Nanobody variants against ribosomal protein bL21

A lysine stands on a strand of our target, a charged side chain beside a largely hydrophobic stretch of surface. The target is bL21, a protein of the bacterial large ribosomal subunit, and the binder is a nanobody. Nothing here is measured at the bench: every structure and every effect on binding is a computed prediction.

Here is the target: MYAVVKTGGKQYKVAAGEKLKVEQIPADVGAEITLDQVLAVGAGDQLKVGAPLVSGAAVKATVISHGRHDKVKIFKMRRRKHYQKHQGHRQNYTELRIDSIVA

And here is the starting nanobody: QVQLQESGGGLVQPGGSLRLSCAASGFTSDDLSDSWVRQAPGEGREWVSVIFEAIDPTYYVDSVKGRFTIARDNVKNTLYLLMDSLKSDDTAVYYCAKLAFDYYGQIEAYWGQGTQVTVSS

Modelled complex:
């Protein structure tokens, strides 16, 4: 069984026991959190799609760590005379362990 | 105004093909999902195919696998359903549906008005 969740502006396909890095969540390491923006739940060959969210579905996860990604290179198509620079900025992340999917 | 408009339905013989189109307008953010959903008379809704970024390969209900293909043209903001080897059981009203953010930043479901597909000899 898996779920499609939306958090931090991104979608993730998740299953119990998996780890993933998401946009920073203001919670302490070891805290249990609930991801309740569940867009879909898959079981076998069936997919239950939210309209807009899957009613009664939630993903329970535990915060494992917080960190920062390496600098992200940002290239823009501007006038070409000026822009060979790397624009870097770090994205903060939260690493989660998926504990269970309630569906 | 957010709008979805389906087209391309019609009457077709068994074994025939159709291409459905869904033109989207008024959306201000990227889609969370794009779907084709069908409803036969007296039946519930059935999700025929769904695009989620997080799901690969794209979902198809078992009854249409190998016969139907969903495709998205991001330049034209149009969703397609290419239907081959049509069967009488495929007769239904076909709706496009989209999950996206509304004006207040909440996830909302948007639906077209539907296009009739009739497969009859």
């Amino acid at each position: 069984m898996y779920a499609v969740v939306k958090t931090g502006g991104k979608q993730y396909k998740v299953a119990a026991g998996e780890k993933l890095k998401v946009e920073q969540i203001p919670a302490d390491v070891g805290a249990e959190i609930t991801l309740d923006q569940v867009l879909a739940v898959g079981a076998g060959d069936q997919l239950k799609v939210g309209a807009p969210l899957v009613s009664g579905a939630a993903v329970k996860a535990t915060v494992i760590s917080h960190g920062r990604h390496d600098k992200v290179k940002i290239f823009k198509m501007r006038r070409r005379k000026h822009y060979q620079k790397h624009q870097g900025h770090r994205q903060n992340y939260t690493e989660l362990r998926i504990d269970s999917i309630v569906a | 105004q957010v709008q979805l408009q389906e087209s391309g339905g019609g009457l077709v013989q068994p074994g025939g093909s159709l291409r459905l189109s869904c033109a989207a307008s008024g959306f201000t953010s990227d889609d969370l999902s794009d779907s084709w959903v069908r409803q036969a008379p007296g039946e519930g809704r059935e999700w025929v195919s769904v695009i989620f970024e997080a799901i690969d390969p794209t979902y198809y209900v078992d009854s249409v696998k190998g016969r139907f293909t969903i495709a998205r043209d991001n330049v034209k903001n149009t969703l397609y359903l290419l239907m081959d080897s049509l069967k009488s059981d495929d007769t239904a009203v076909y709706y496009c549906a989209k999950l996206a953010f509304d004006y207040y930043g909440q996830i909302e479901a948007y639906w077209g008005q539907g296009t009739q597909v009739t497969v009859s000899s």

Numbering runs sequentially along each chain, with no antibody scheme. That lysine is the target's Lys6, and the binder's Leu32, Phe101 and Ile107 start out against it. The binder's CDR2 loop lies across the target's strands, while CDR3 reaches a target loop at Ala51, Pro52 and Leu53. Each mutant is made from, and compared with, the best design so far, which we call the current lead.

1. We begin with L99I in CDR3, and the prediction flags no real change in affinity. Isoleucine rests on the target's Pro52 just as leucine does, while the binder's Val50 loses touch with target Leu47. The two isomers seem to serve equally well in this setting, and the starting design remains the current lead.

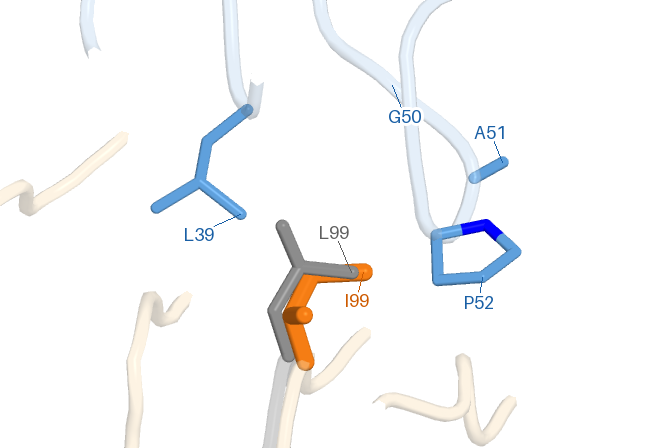
L99I, with the old side chain gray, the new one orange, and target residues Leu39, Gly50, Ala51 and Pro52 blue. Here and below, any dashes link polar atoms that lie close in one sampled model; a bond that most other predictions lack is treated as absent in the text.

2. With A54F in CDR2, the binder is predicted to grip far worse. The alanine fits against target Gln11, Tyr12 and Lys13, but the mutant cannot be placed reliably, so we have no new contacts to inspect. Most likely, a ring is too large for a space that suits a methyl group. We keep alanine.

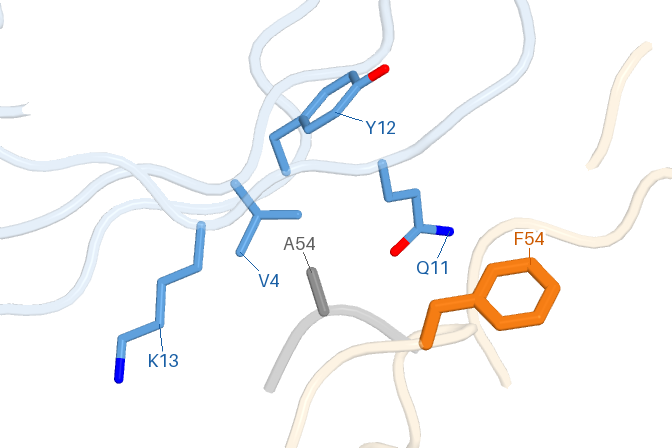
A54F laid onto the earlier design's pose, near target Val4, Gln11, Tyr12 and Lys13.

3. The E108Y mutant, in CDR3, is expected to bind far less tightly than the current lead. The glutamate only grazes target Pro52, yet with tyrosine no trustworthy complex emerges. So faint a contact doesn't explain so large a loss. Glutamate stays.

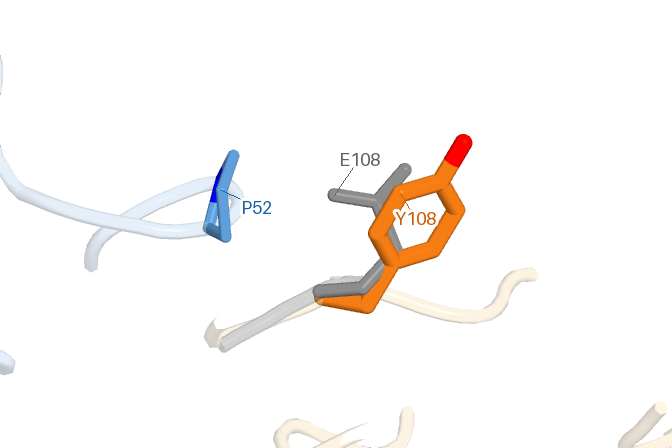
E108Y beside the target's Pro52.

4. For F52Y in CDR2, the flag is a large predicted loss of affinity. Phenylalanine sits among target Leu39, Ala40 and Val49, and the tyrosine version finds no convincing placement. The only addition is a hydroxyl, which suggests that this greasy patch lacks either room or a hydrogen-bond partner for it. We drop the swap.

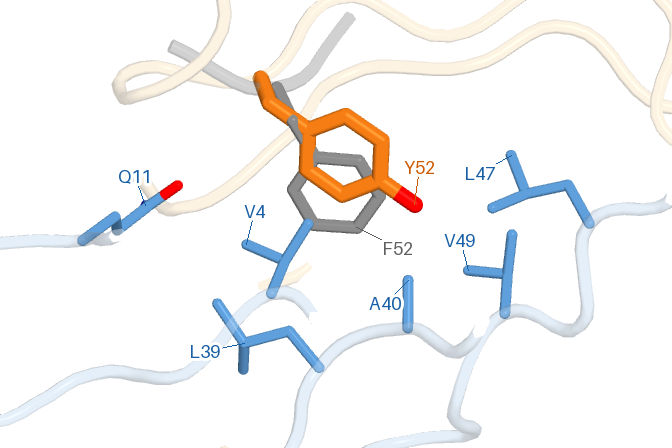
F52Y among target Val4, Gln11, Leu39, Ala40, Leu47 and Val49.

5. With F101E in CDR3, the modelled grip gets better. Phenylalanine simply leans on target Lys6, whereas glutamate keeps that packing and adds a salt bridge. Remember that lysine has a hydrocarbon stem and a positive tip, so the gain plausibly comes from engaging both. This mutant becomes the current lead.

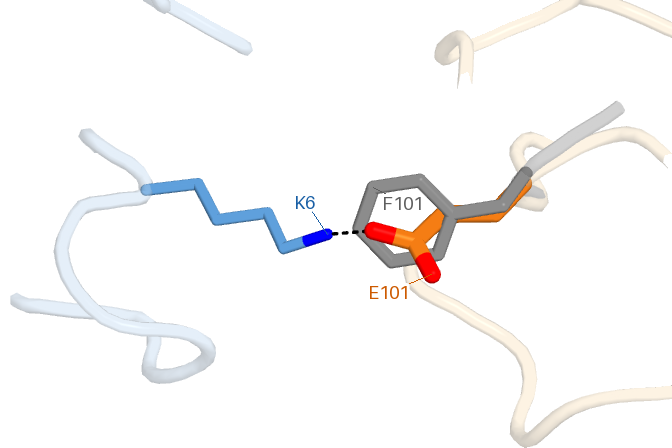
F101E next to the target's Lys6.

6. The V50I mutant, in CDR2, is computed to bind less tightly than the current lead. Valine touches target Leu47, while isoleucine meets Val49 instead. Meanwhile the binder's Phe52 loses target Val49, and its Ile55 loses target Leu47. One extra carbon appears enough to disturb the neighbours' packing, so we stay with valine.

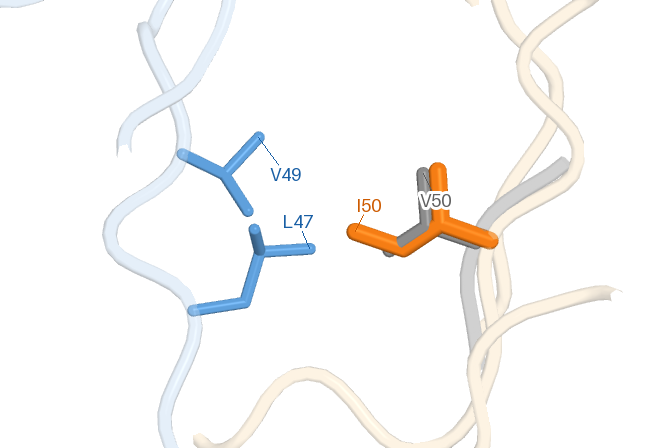
V50I with target Leu47 and Val49.

7. For F52L, the prediction flags little change in affinity. In the current lead, the ring contacts target Val4, Leu39, Ala40 and Val49, and leucine keeps only Val4. But the binder's Ala54 picks up target Val4, its Leu99 reaches target Val49, and its Tyr59 hydrogen-bonds to the backbone of target Leu47. Those gains may offset the smaller side chain. With no advantage to the swap, phenylalanine remains.

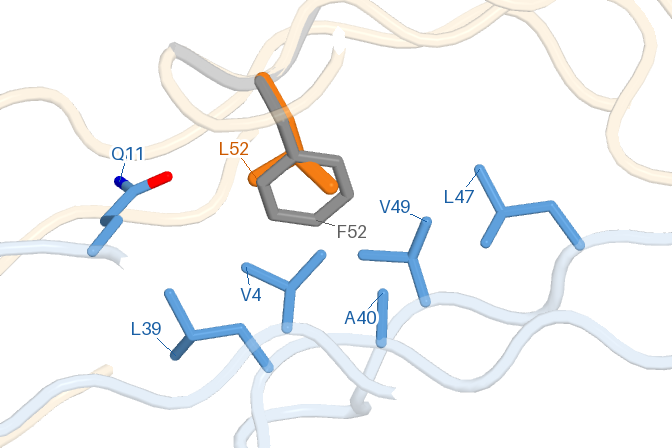
F52L among target Val4, Gln11, Leu39, Ala40, Leu47 and Val49.

8. With L99F, the expected grip is far worse. Leucine lies against target Pro52, and with phenylalanine the arrangement of the complex becomes uncertain. Since isoleucine is tolerated here, the trouble is probably the size and flat shape of the ring. The current lead stands.

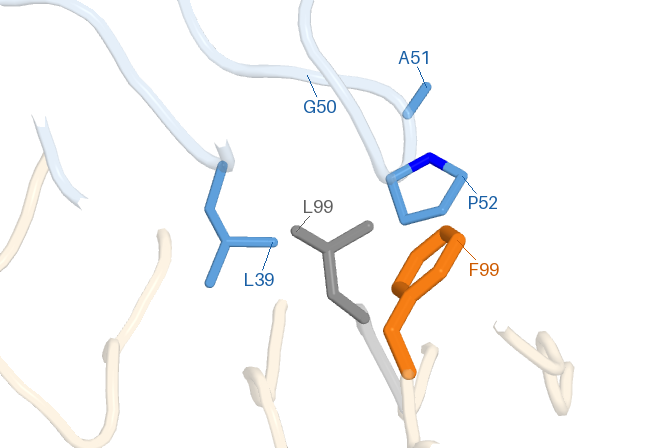
L99F near target Leu39, Gly50, Ala51 and Pro52.

9. The Y59R mutant, in CDR2, is predicted to bind far less tightly than the current lead. Tyrosine rests on target Leu47, and the arginine version yields no dependable structure of the complex. A flexible, charged chain is presumably a poor substitute for a ring against leucine. We keep tyrosine.

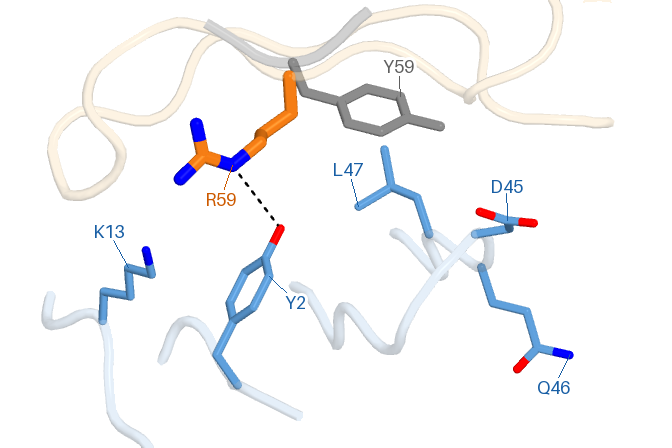
Y59R with target Tyr2, Lys13, Asp45, Gln46 and Leu47.

10. For P57F in CDR2, the flag is a predicted gain in affinity. Proline has no consistent contact with the target, whereas phenylalanine reaches its Tyr2, Val4 and Lys13. The neighbours adjust: binder Ile55 gains target Gln11, binder Ala54 gives up Gln11 and Tyr12, and binder Phe52 gives up Val49. Covering more nonpolar surface on the strands seems to outweigh those losses. The current lead now carries F101E and P57F.

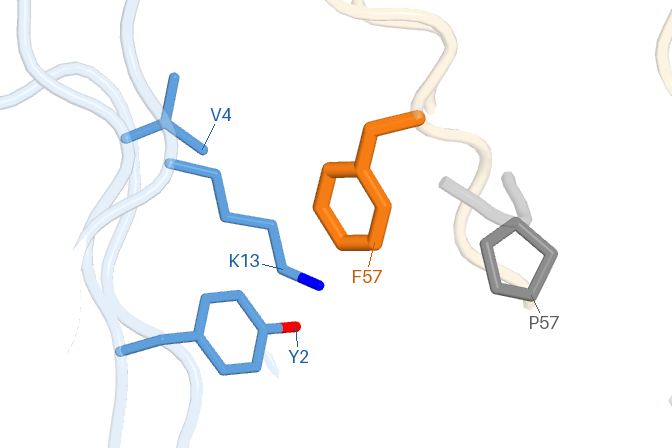
P57F, with the old binder laid onto the new pose, beside target Tyr2, Val4 and Lys13.

11. With I55K in CDR2, the computed grip is worse. Isoleucine nestles against target Val4, Gln11 and Tyr12, while lysine makes no lasting contact. The binder's Tyr59 also loses target Gln46, although its Phe52 gains target Leu47 and its Ala54 recovers Gln11 and Tyr12. We can infer that this spot prefers a hydrophobic side chain to a charge that needs water around it. Isoleucine stays.

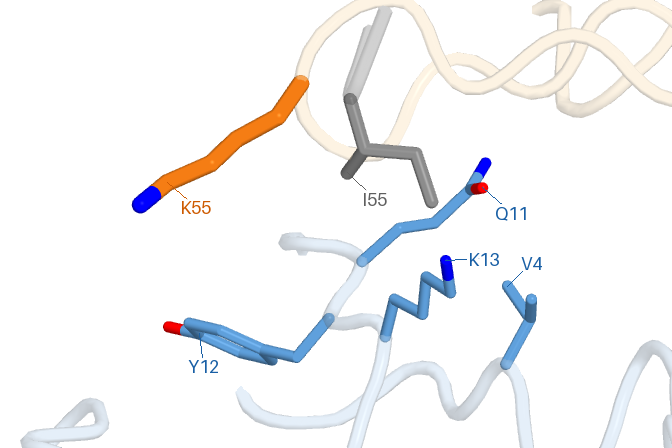
I55K near target Val4, Gln11, Tyr12 and Lys13.

12. The Y59R mutant, now made with Phe57 present, is expected to bind far less tightly than the current lead. This time we can compare contacts. Tyrosine lies on target Gln46 and Leu47 and hydrogen-bonds to the Asp45 backbone; arginine keeps Leu47 but bonds to target Tyr2 instead. Binder Trp47 gains target Leu47 and binder Val50 gains target Val49, while binder Leu32 loses target Leu39. Apparently the new contacts cannot replace tyrosine's fit along that stretch, and we set the swap aside.

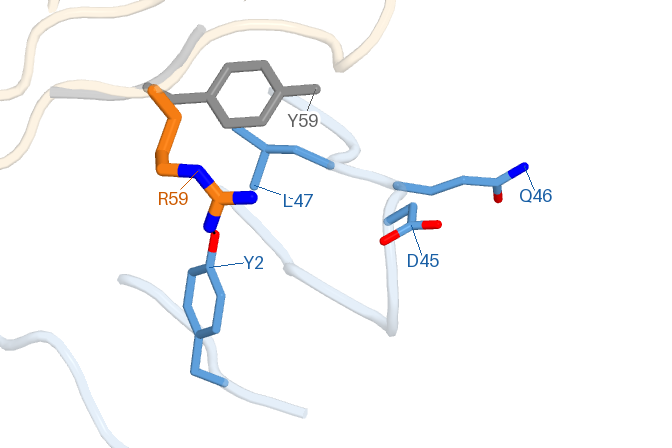
Y59R with target Tyr2, Asp45, Gln46 and Leu47.

13. For F52T, the prediction flags a large loss of affinity. Phenylalanine here presses on target Val4 and Ala40, while threonine merely brushes Gln11. Binder Ile107 picks up target Pro52, to little avail. Taken with leucine and tyrosine, this suggests that the position needs a sizeable, wholly nonpolar side chain. We keep phenylalanine.

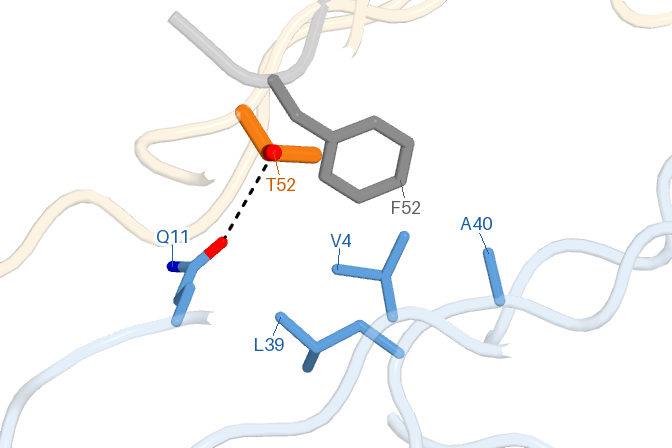
F52T among target Val4, Gln11, Leu39 and Ala40.

14. With D30L in CDR1, the modelled grip is about the same. Aspartate and leucine both just skim target Lys6 and Gly9. The position is probably too peripheral for either charge or greasiness to count, and the current lead is unchanged.

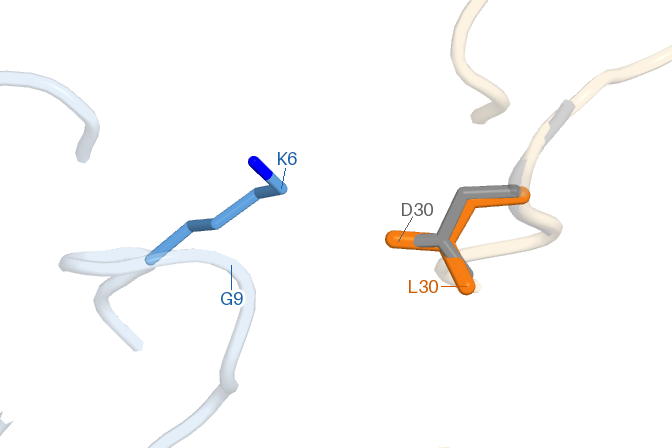
D30L near target Lys6 and Gly9.

15. The L99I mutant, now made alongside Glu101 and Phe57, is predicted to bind more tightly than the current lead. Leucine touches target Leu39 and Pro52, and isoleucine keeps only Pro52. Elsewhere, binder Trp47 gains target Ala51, binder Val50 gains target Val49, and binder Asp62 stops pressing on the like-charged target Asp45. Recall that this swap makes no real difference in the starting design, so the benefit may lie in how the surrounding interface settles. We carry it forward.

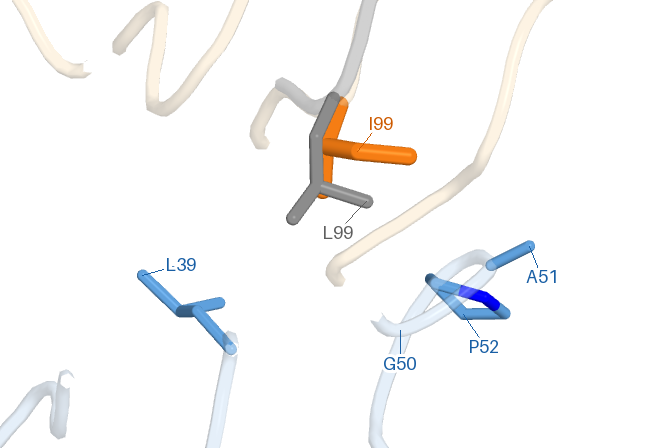
L99I beside target Leu39, Gly50, Ala51 and Pro52.

16. For D30E, the flag is essentially unchanged predicted affinity. Glutamate is longer than aspartate but still only grazes target Lys6 and Gly9, and binder Asp62 comes back against target Asp45. As with leucine, the side chain seems to matter little out here, so aspartate remains.

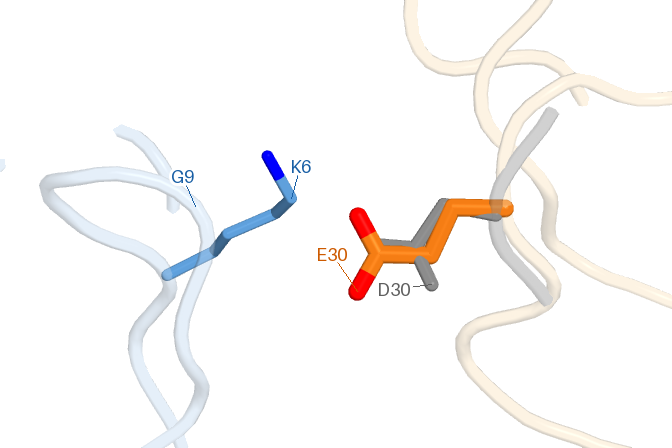
D30E near target Lys6 and Gly9.

The best design overall carries P57F, L99I and F101E. It is predicted to bind far better than the start, and its interface is modelled with confidence.

Here is its sequence: QVQLQESGGGLVQPGGSLRLSCAASGFTSDDLSDSWVRQAPGEGREWVSVIFEAIDFTYYVDSVKGRFTIARDNVKNTLYLLMDSLKSDDTAVYYCAKIAEDYYGQIEAYWGQGTQVTVSS

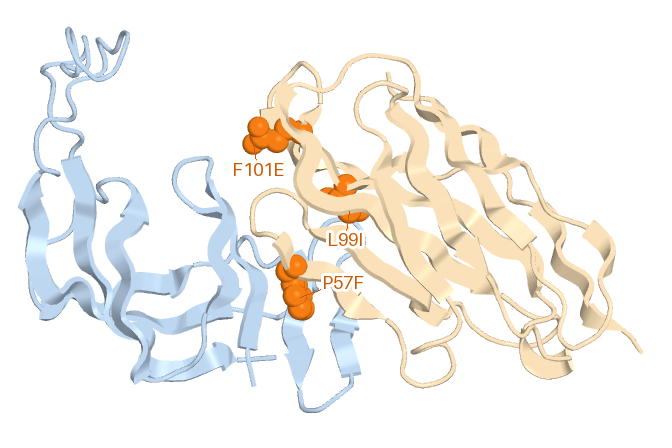
The whole final complex, with the target pale blue, the binder pale orange, and the side chains from P57F, L99I and F101E as orange spheres.

So what does this target want from a binder? The predictions favor closely fitted hydrophobic cover over its strands. That means a ring at binder position 57 against target Tyr2, Val4 and Lys13, phenylalanine or leucine at 52, isoleucine at 55, and the compact valine and alanine at 50 and 54. They favor tyrosine at 59, which both packs against the target and hydrogen-bonds to its backbone at Asp45 and Leu47.

In CDR3, they favor glutamate at 101 to pair with target Lys6, and an aliphatic side chain at 99 against target Pro52, with isoleucine ahead once the other swaps are in place. The binder's Leu32, Trp47, Ile107 and Ala109 add packing, and its Lys65 forms a salt bridge with target Asp45, though no mutant tests them. Binder position 30 appears permissive.

As for what to avoid, the predictions go against extra bulk at binder positions 50, 54 and 99, hydroxyl-bearing side chains at 52, lysine at 55, arginine at 59 and, for reasons the contacts leave open, tyrosine at 108.